# Interface replacements in a minibinder against the FMN reductase NtaB

The starting design was a 68-residue helical minibinder modelled against the FMN reductase (NADH) NtaB from Mycobacteriales.

Target sequence: MAHTSTPILPRTDRGNVVPEGDDEFRRAARCLASSVAVISVIDGDKVLAKTVSSFTTVSLLPQLVSVWIGSRSPIAHAAAVAETFAVSVLDASQAHVSIALAEPGSGGLGTEALGIATTAVPSGAVAITGCLSWFDCRVHDLVEGGDHTMVIGQVTTTGRREGNPLVYHDGRYRTLSTPAPERRT

Starting binder: MKSWEEQLEELREMLKEKGGENFKEVFQQAVKVFQKIEDDEEADEAVETFMEILEEFGLDYKLDNILF

In silico complex, binder last:
């Protein structure tokens, strides 16, 4: 049975309240090793894009994937309007791309203003040039989860190249350090 | 012309002066530093250095929030 010995004071950061349990939650969450991906959506003449660590596969039949996006991010709305989007799984050499796209709502400047190259995929959506793999998606559903919205996409086309993934773990970008795989003879 | 190391040190000083109140401005300036580095491995090295700076000031949780 715990006794109160020190008041629990919320910590603020420019108007945000950080609950006490948030630090413990964050420490536990840092044990996850996550792929780093970018969701991108065409919004008029711009490409909106946001780095996420929440990309995952959902279903094989139909082929579904998902990303969680902050519910206040304009990307969830833009995806619903466009009805298509792309997800790019970043390559180990793309931490600088990841951090540049981590700030959502860069005033609608999009990837061109950040000097980040994109490549068209068959639906007319765009993927991040040089990524390890990309998923061309039609919006399947939007699901609320607290302060985030899950965008579920039905995959229509994919592409990939050889390389290694960018990983986010323990508050840092990581790369896999694995010897070249031995082919069994 | 300033190296990316010198530019990041200036950003460290900005964080020190304002106690993190200027995180958004500093973050945006750091991105501009990374964009000027032509070599991908060197750019990623600068990113790692910036993340170490954030950790020194206890601001690394803000990046978690952005990526989460």
């Amino acid at each position: 049975m715990a006794h109160t010995s020190t008041p629990i004071l919320p910590r603020t950061d420019r108007g945000n309240v950080v609950p006490e349990g948030d630090d413990e939650f964050r420490r536990a969450a840092r044990c996850l090793a996550s792929s780093v991906a970018v969701i991108s959506v065409i919004d008029g003449d711009k490409v909106l894009a946001k780095t996420v660590s929440s990309f995952t596969t959902v279903s094989l039949l139909p082929q579904l994937v998902s990303v969680w996006i902050g519910s206040r991010s304009p990307i969830a709305h833009a995806a619903a309007v466009a009805e298509t989007f792309a997800v790019s799984v970043l390559d180990a050499s793309q931490a600088h791309v990841s951090i540049a796209l981590a700030e959502p709502g860069s005033g609608g400047l999009g990837t061109e203003a950040l000097g980040i190259a994109t490549t068209a995929v068959p639906s007319g959506a765009v993927a991040i040039t040089g990524c390890l793999s990309w998923f061309d998606c039609r919006v399947h559903d939007l699901v609320e989860g607290g302060d985030h919205t899950m965008v579920i996409g039905q995959v229509t086309t994919t592409g990939r190249r050889e390389g290694n993934p960018l990983v986010y773990h323990d508050g840092r970008y990581r790369t896999l350090s694995t010897p070249a795989p031995e082919r069994r003879t | 012309m300033k190296s990316w190391e010198e530019q990041l040190e200036e950003l460290r000083e900005m964080l020190k002066e304002k106690g993190g109140e200027n995180f958004k401005e500093v973050f945006q300036q750091a991105v501009k530093v990374f964009q000027k580095i032509e070599d991908d491995e060197e750019a990623d090295e600068a990113v790692e250095t910036f993340m170490e700076i954030l950790e020194e000031f206890g601001l690394d949780y803000k990046l978690d929030n952005i990526l989460f």

Binder helix 2 lay against target Ile99, Ala100 and Glu103, while helix 3 spanned target His96, Arg172 and Tyr173. Helix 4 presented acidic side chains to target Arg26 and Arg30, and its end hydrogen-bonded to target Lys50 and Ser53. None of the binders was made or assayed; all structures and binding effects are predictions.

Each round was compared with the parent sequence, the best design up to that point.

## Round 1: Asp40Ser and Asp44Asn

Predicted affinity rose with Asp40Ser and Asp44Asn, and both were carried forward. The two helix 3 aspartates had hydrogen-bonded to target His96. Ser40 instead rested against target Ser93, and Asn44 bonded to the backbone of target Ala92 and Ala95. An amide can donate hydrogen bonds as well as accept them, which may suit this exposed backbone, although neither replacement was tested alone.

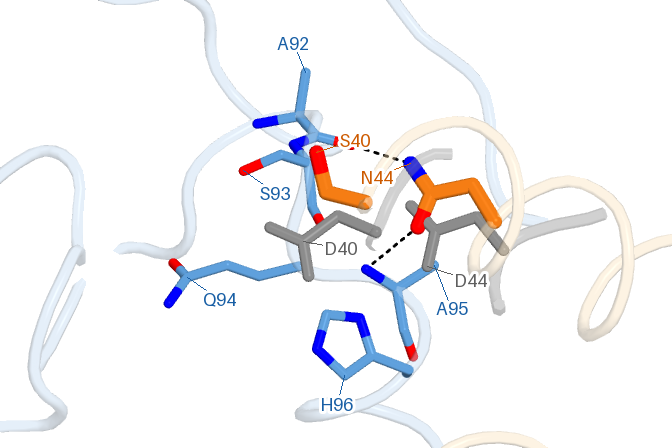
Asp40Ser and Asp44Asn beside target Ala92, Ser93, Ala95 and His96, with old side chains gray, new ones orange and target residues blue. Each close-up shows one of several predicted models, with close polar atoms joined by dashes; the text goes by what most predictions agree on, which may be fewer bonds.

## Round 2: Ile66Leu

Ile66Leu ranked better and entered the parent sequence. In the preceding model, Ile66 of helix 4 contacted target Thr51, Ala102 and Tyr168, with backbone bonds to Ser53. The pose shifted, placing Leu66 against target Ala102 and Pro104 with a backbone bond to Lys50. Leucine branches farther from the backbone, so the gain plausibly reflected shape.

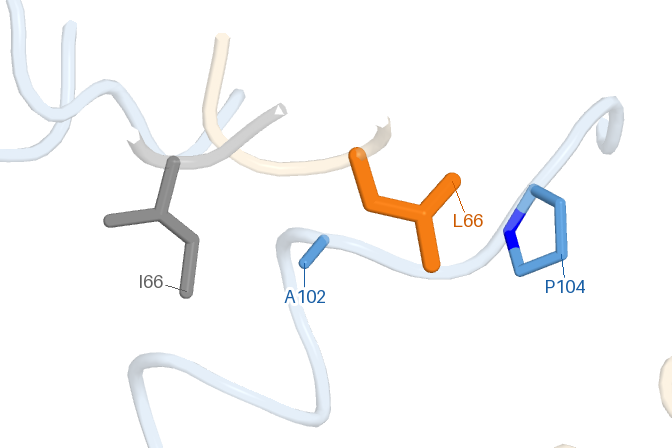
Ile66Leu near target Ala102 and Pro104, with the old binder superimposed on the new pose.

## Round 3: Tyr61Asp

Tyr61Asp was expected to hurt binding and was discarded. The helix 4 tyrosine had lain against target Glu20 and Gly21, hydrogen-bonding to the former. Aspartate formed a salt bridge with target Arg30, which apparently did not compensate for losing the ring.

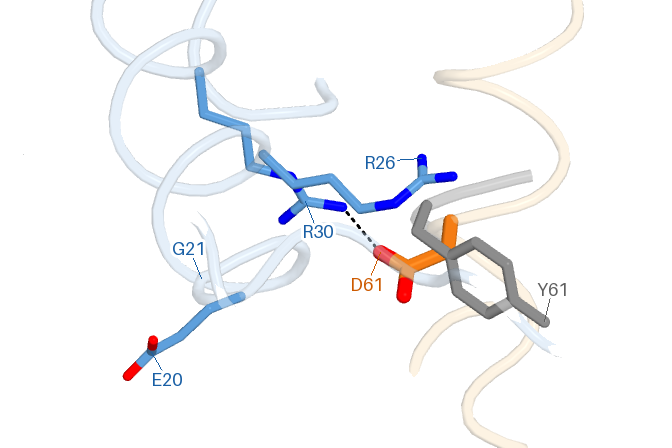
Tyr61Asp among target Glu20, Gly21, Arg26 and Arg30.

## Round 4: Phe34Val, Asn65Ser and Phe68Val

Together, Phe34Val, Asn65Ser and Phe68Val ranked worse and were not kept. Binder position 34 exchanged contact with target Ile99 for His96, Ser65 lacked the hydrogen bond to target Arg26, and Val68 retained target His148 but lost Phe25. All three side chains became smaller, so any could have cost useful contact.

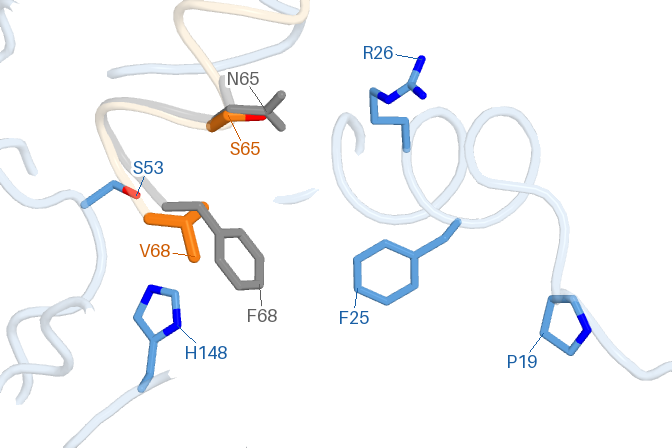
Phe68Val and Asn65Ser with target Phe25, Arg26 and His148.

## Round 5: Phe27His, Tyr61Asp and Leu67Phe

Predicted affinity fell with Phe27His, Tyr61Asp and Leu67Phe, leaving the parent sequence unchanged. His27 bonded to the backbone of target Ile99 but lost Pro104, and Asp61 again traded the target's Glu20 loop for Arg30. Phe67 reached more of the target but lost the backbone pairing with its Ser53. Tyr61Asp had already ranked worse alone, so the other contributions were unclear.

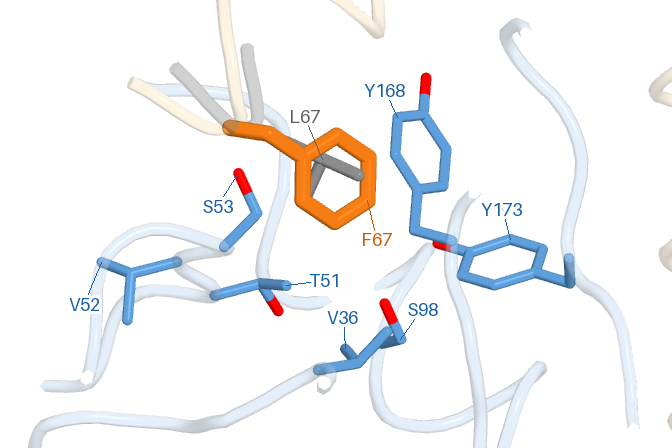
Leu67Phe near target Thr51, Val52, Ser53, Tyr168 and Tyr173.

## Round 6: Gln28Arg and Met51Leu

Gln28Arg and Met51Leu were jointly expected to help, and both were retained. On helix 2, Arg28 turned a hydrogen bond with target Glu103 into a salt bridge. On helix 3, where methionine had only grazed the surface, Leu51 settled against target Arg172 and Tyr173. Charge pairing, closer packing or both could account for the gain.

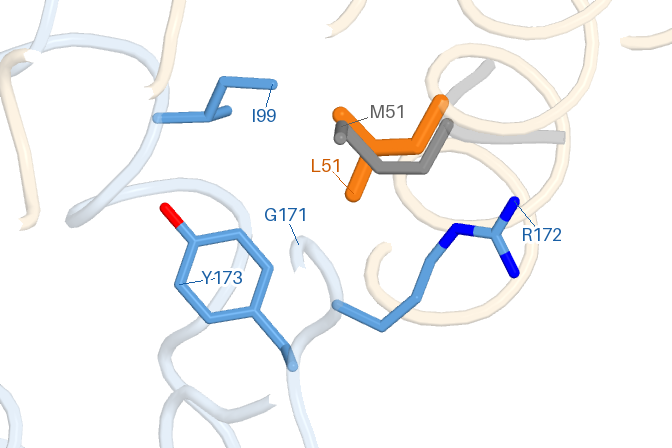
Met51Leu beside target Ile99, Gly171, Arg172 and Tyr173.

## Round 7: Asp60Glu and Tyr61Asp

Asp60Glu with Tyr61Asp ranked far worse and was dropped. The longer Glu60 lost the salt bridge to target Arg30. Asp61, replacing a tyrosine that made little contact in this parent sequence, took over that bridge but lay near target Asp23, where like charges may have repelled.

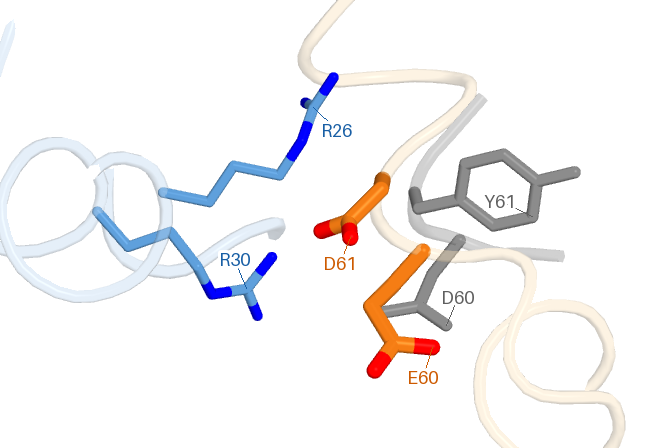
Asp60Glu and Tyr61Asp with target Arg26 and Arg30.

## Round 8: Tyr61Asp

With Tyr61Asp alone, predicted affinity fell, and the tyrosine stayed. Both residues only brushed target Arg30, so their direct contacts did not explain the result, although binder Asp64 lost its salt bridge to target Arg26. The steeper decline in round 7 suggested that Asp60Glu had added a cost there.

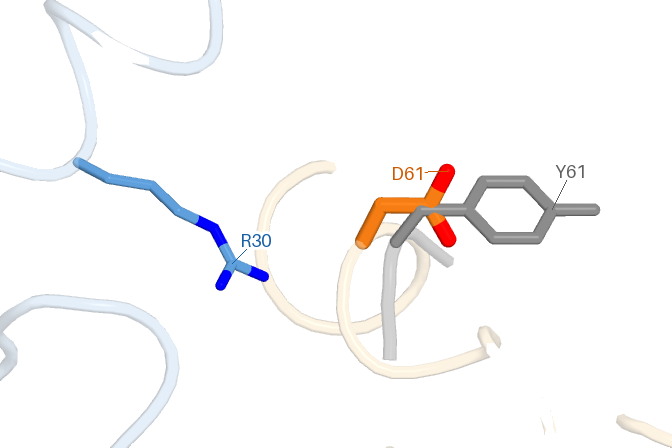
Tyr61Asp near target Arg30.

## Round 9: Tyr61Asp and Leu67Phe

Tyr61Asp plus Leu67Phe was expected to hurt greatly and was rejected. Asp61 leaned on target Arg26, which tyrosine had scarcely reached. Leu67 had contacted target Ala29, Arg30 and Tyr168, whereas Phe67 lay among target Thr51, Ala102, Tyr168 and Tyr173. Comparison with round 8 implicated the phenylalanine, whose bulk may have altered how helix 4 sat.

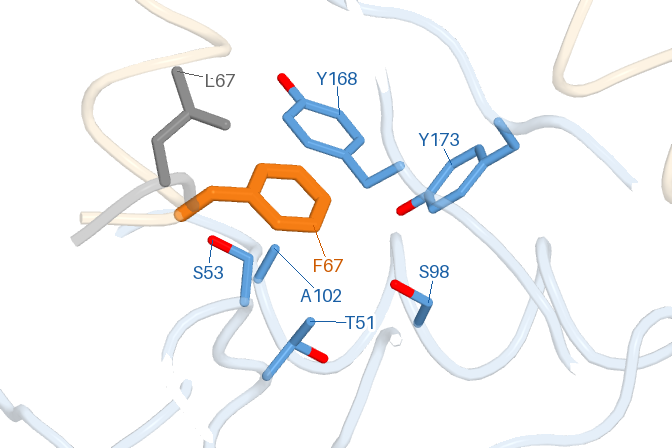
Leu67Phe among target Thr51, Ala102, Tyr168 and Tyr173, with the old binder superimposed on the new pose.

## Round 10: Leu51Gln and Asp64Trp

The design carrying Leu51Gln and Asp64Trp ranked worse and was set aside. Gln51 kept leucine's partners and added a bond to the backbone of target Tyr173. Trp64 touched target Arg26, Ala29 and Tyr168 in a shifted pose, but forfeited the salt bridges to Arg26 and Arg30. Losing an acid beside these arginines was one plausible cause.

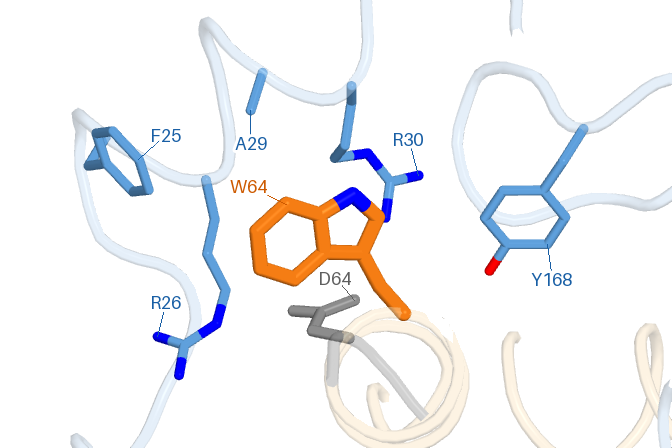
Asp64Trp with target Arg26, Ala29, Arg30 and Tyr168.

## Round 11: Lys24Met and Phe27His

Predicted affinity fell sharply with Lys24Met and Phe27His, so neither was kept. Lys24 had skimmed target Glu103 and Pro104, while Met24 found no consistent partner. His27 retained target Ile99 and Glu103 but lost Pro104, and the pose moved. Removing a positive charge near the glutamate, or making the ring more polar, may have unsettled helix 2.

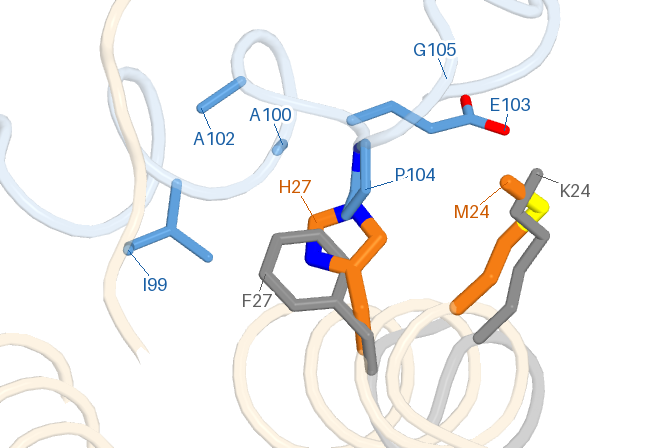
Lys24Met and Phe27His near target Ile99, Glu103 and Pro104.

## Round 12: Gln35Met, Leu63Ile and Asn65Asp

Gln35Met, Leu63Ile and Asn65Asp ranked better as a set and joined the parent sequence. Where glutamine had made only glancing contact, the flexible, nonpolar Met35 nestled against target His96, Ala100 and Ile116. Binder position 63 moved from target Pro104 to Tyr168. Asp65, replacing a largely unengaged asparagine, formed a salt bridge with target Arg26 as binder Asp64 relinquished its own. The three contributions could not be separated.

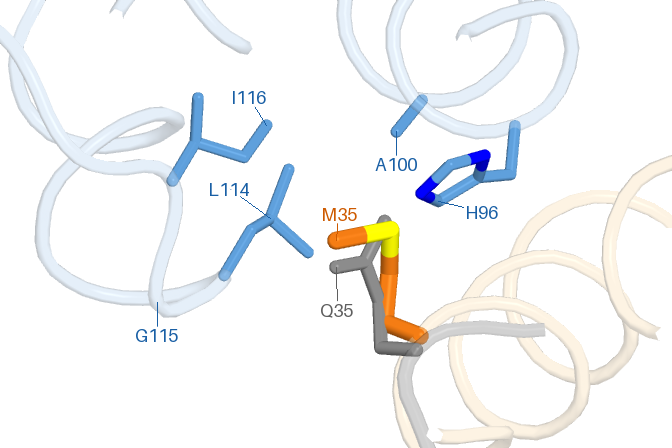
Gln35Met among target His96, Ala100, Leu114 and Ile116.

## Round 13: Phe27Val, Arg28Leu and Asp60Ser

Phe27Val, Arg28Leu and Asp60Ser were together expected to hurt and were not adopted. Val27 touched target Glu103 in place of the hydrophobic Ile99. The uncharged Leu28 and Ser60 lost the salt bridges to target Glu103 and Arg30, respectively. Any of these losses could have mattered.

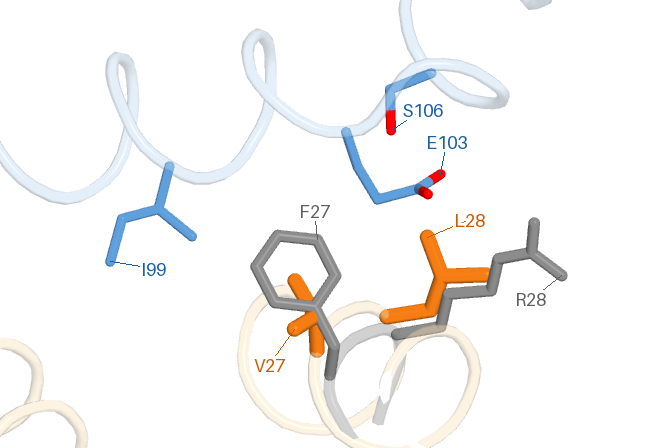
Phe27Val and Arg28Leu beside target Ile99, Glu103 and Ser106.

## Round 14: Asn44Phe and Tyr61Gln

Asn44Phe with Tyr61Gln ranked worse, and the parent sequence stood. Phe44 contacted target Ala95, Tyr173 and Thr175 but could not reproduce asparagine's hydrogen bonds to the target backbone. Tyr61 had covered target Gly21, Asp22, Arg26 and Arg30, whereas Gln61 only grazed the arginines. The new packing apparently did not offset these losses.

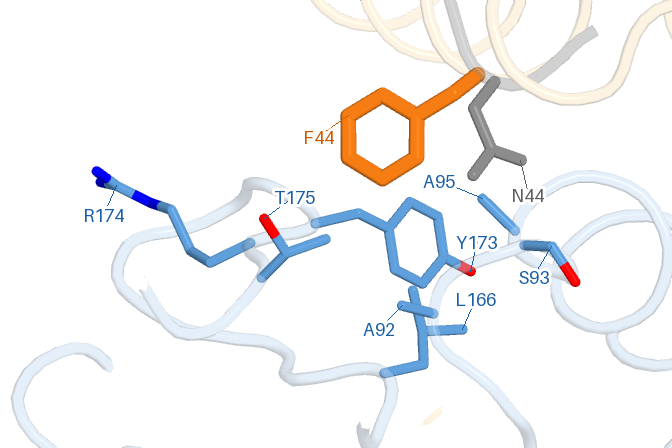
Asn44Phe with target Ala92, Ala95, Tyr173 and Thr175.

## Round 15: Phe27His and Tyr61Asp

When Phe27His and Tyr61Asp were combined, predicted affinity fell, and both were discarded. His27 exchanged packing against target Ile99 for a bond to its backbone and contact with Glu103. Asp61 reduced tyrosine's broad footprint to a salt bridge with target Arg30. Polar contacts seemed a poor substitute for the lost packing.

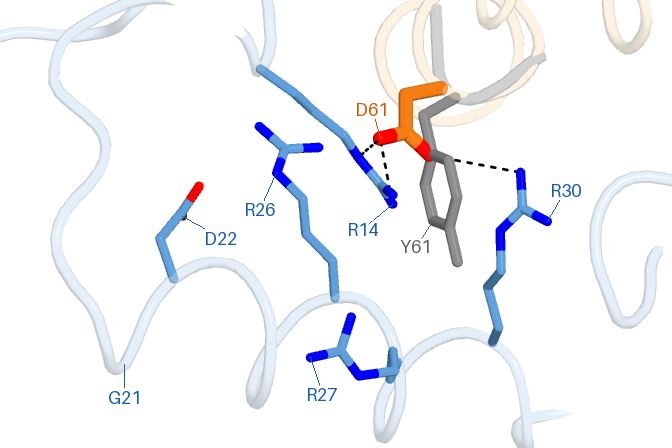
Tyr61Asp near target Gly21, Asp22, Arg26 and Arg30.

## Round 16: Leu51Lys and Phe68Tyr

Leu51Lys and Phe68Tyr together ranked far worse and were rejected. Lys51 hydrogen-bonded to target Tyr168 and Gly171 but no longer rested on Arg172 and Tyr173. Tyr68 lost phenylalanine's close contact with target Phe25 and His148. A positive charge beside the arginine, or a poorly accommodated hydroxyl, may have been responsible.

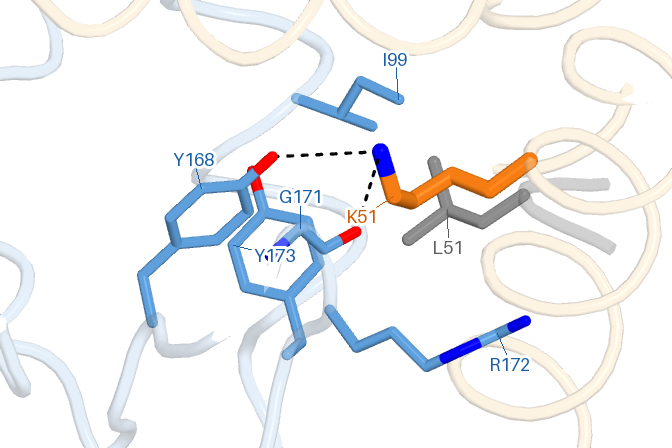
Leu51Lys among target Tyr168, Gly171, Arg172 and Tyr173.

## Final design and target preferences

The best design came from round 12 and ranked far better than the start, with a confidently predicted interface. It carried Gln28Arg, Gln35Met, Asp40Ser, Asp44Asn, Met51Leu, Leu63Ile, Asn65Asp and Ile66Leu.

Final binder: MKSWEEQLEELREMLKEKGGENFKEVFRQAVKVFMKIEDSEEANEAVETFLEILEEFGLDYKIDDLLF

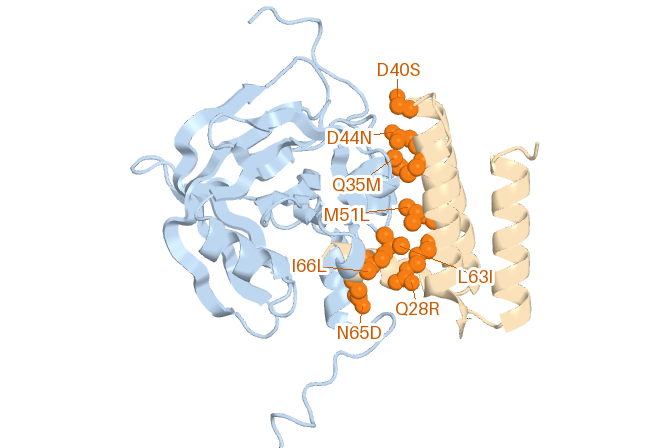
The final complex, with the target pale blue, the binder pale orange and side chains that differ from the start as orange spheres.

The predictions favored nonpolar side chains across the interface: binder Phe27 and Phe34 on target Ile99, Met35 by target Ala100 and Ile116, and Val47 and Leu51 on target Tyr173. At the binder's C-terminus, they favored leucines at 66 and 67, with backbone bonds to target Lys50 and Ser53, followed by Phe68 against target Phe25 and His148.

The preferred polar contacts were an amide at binder position 44 for the target backbone, arginine at 28 for target Glu103, and aspartates at 60, 64 and 65 for target Arg26 and Arg30.

The clearest replacement to avoid was a further aspartate in place of binder Tyr61, especially alongside Glu60 or Phe67. Designs that shrank the interface phenylalanines, made positions 27, 51 or 68 more polar, or removed salt-bridging side chains also ranked worse, although that evidence came only from combined replacements.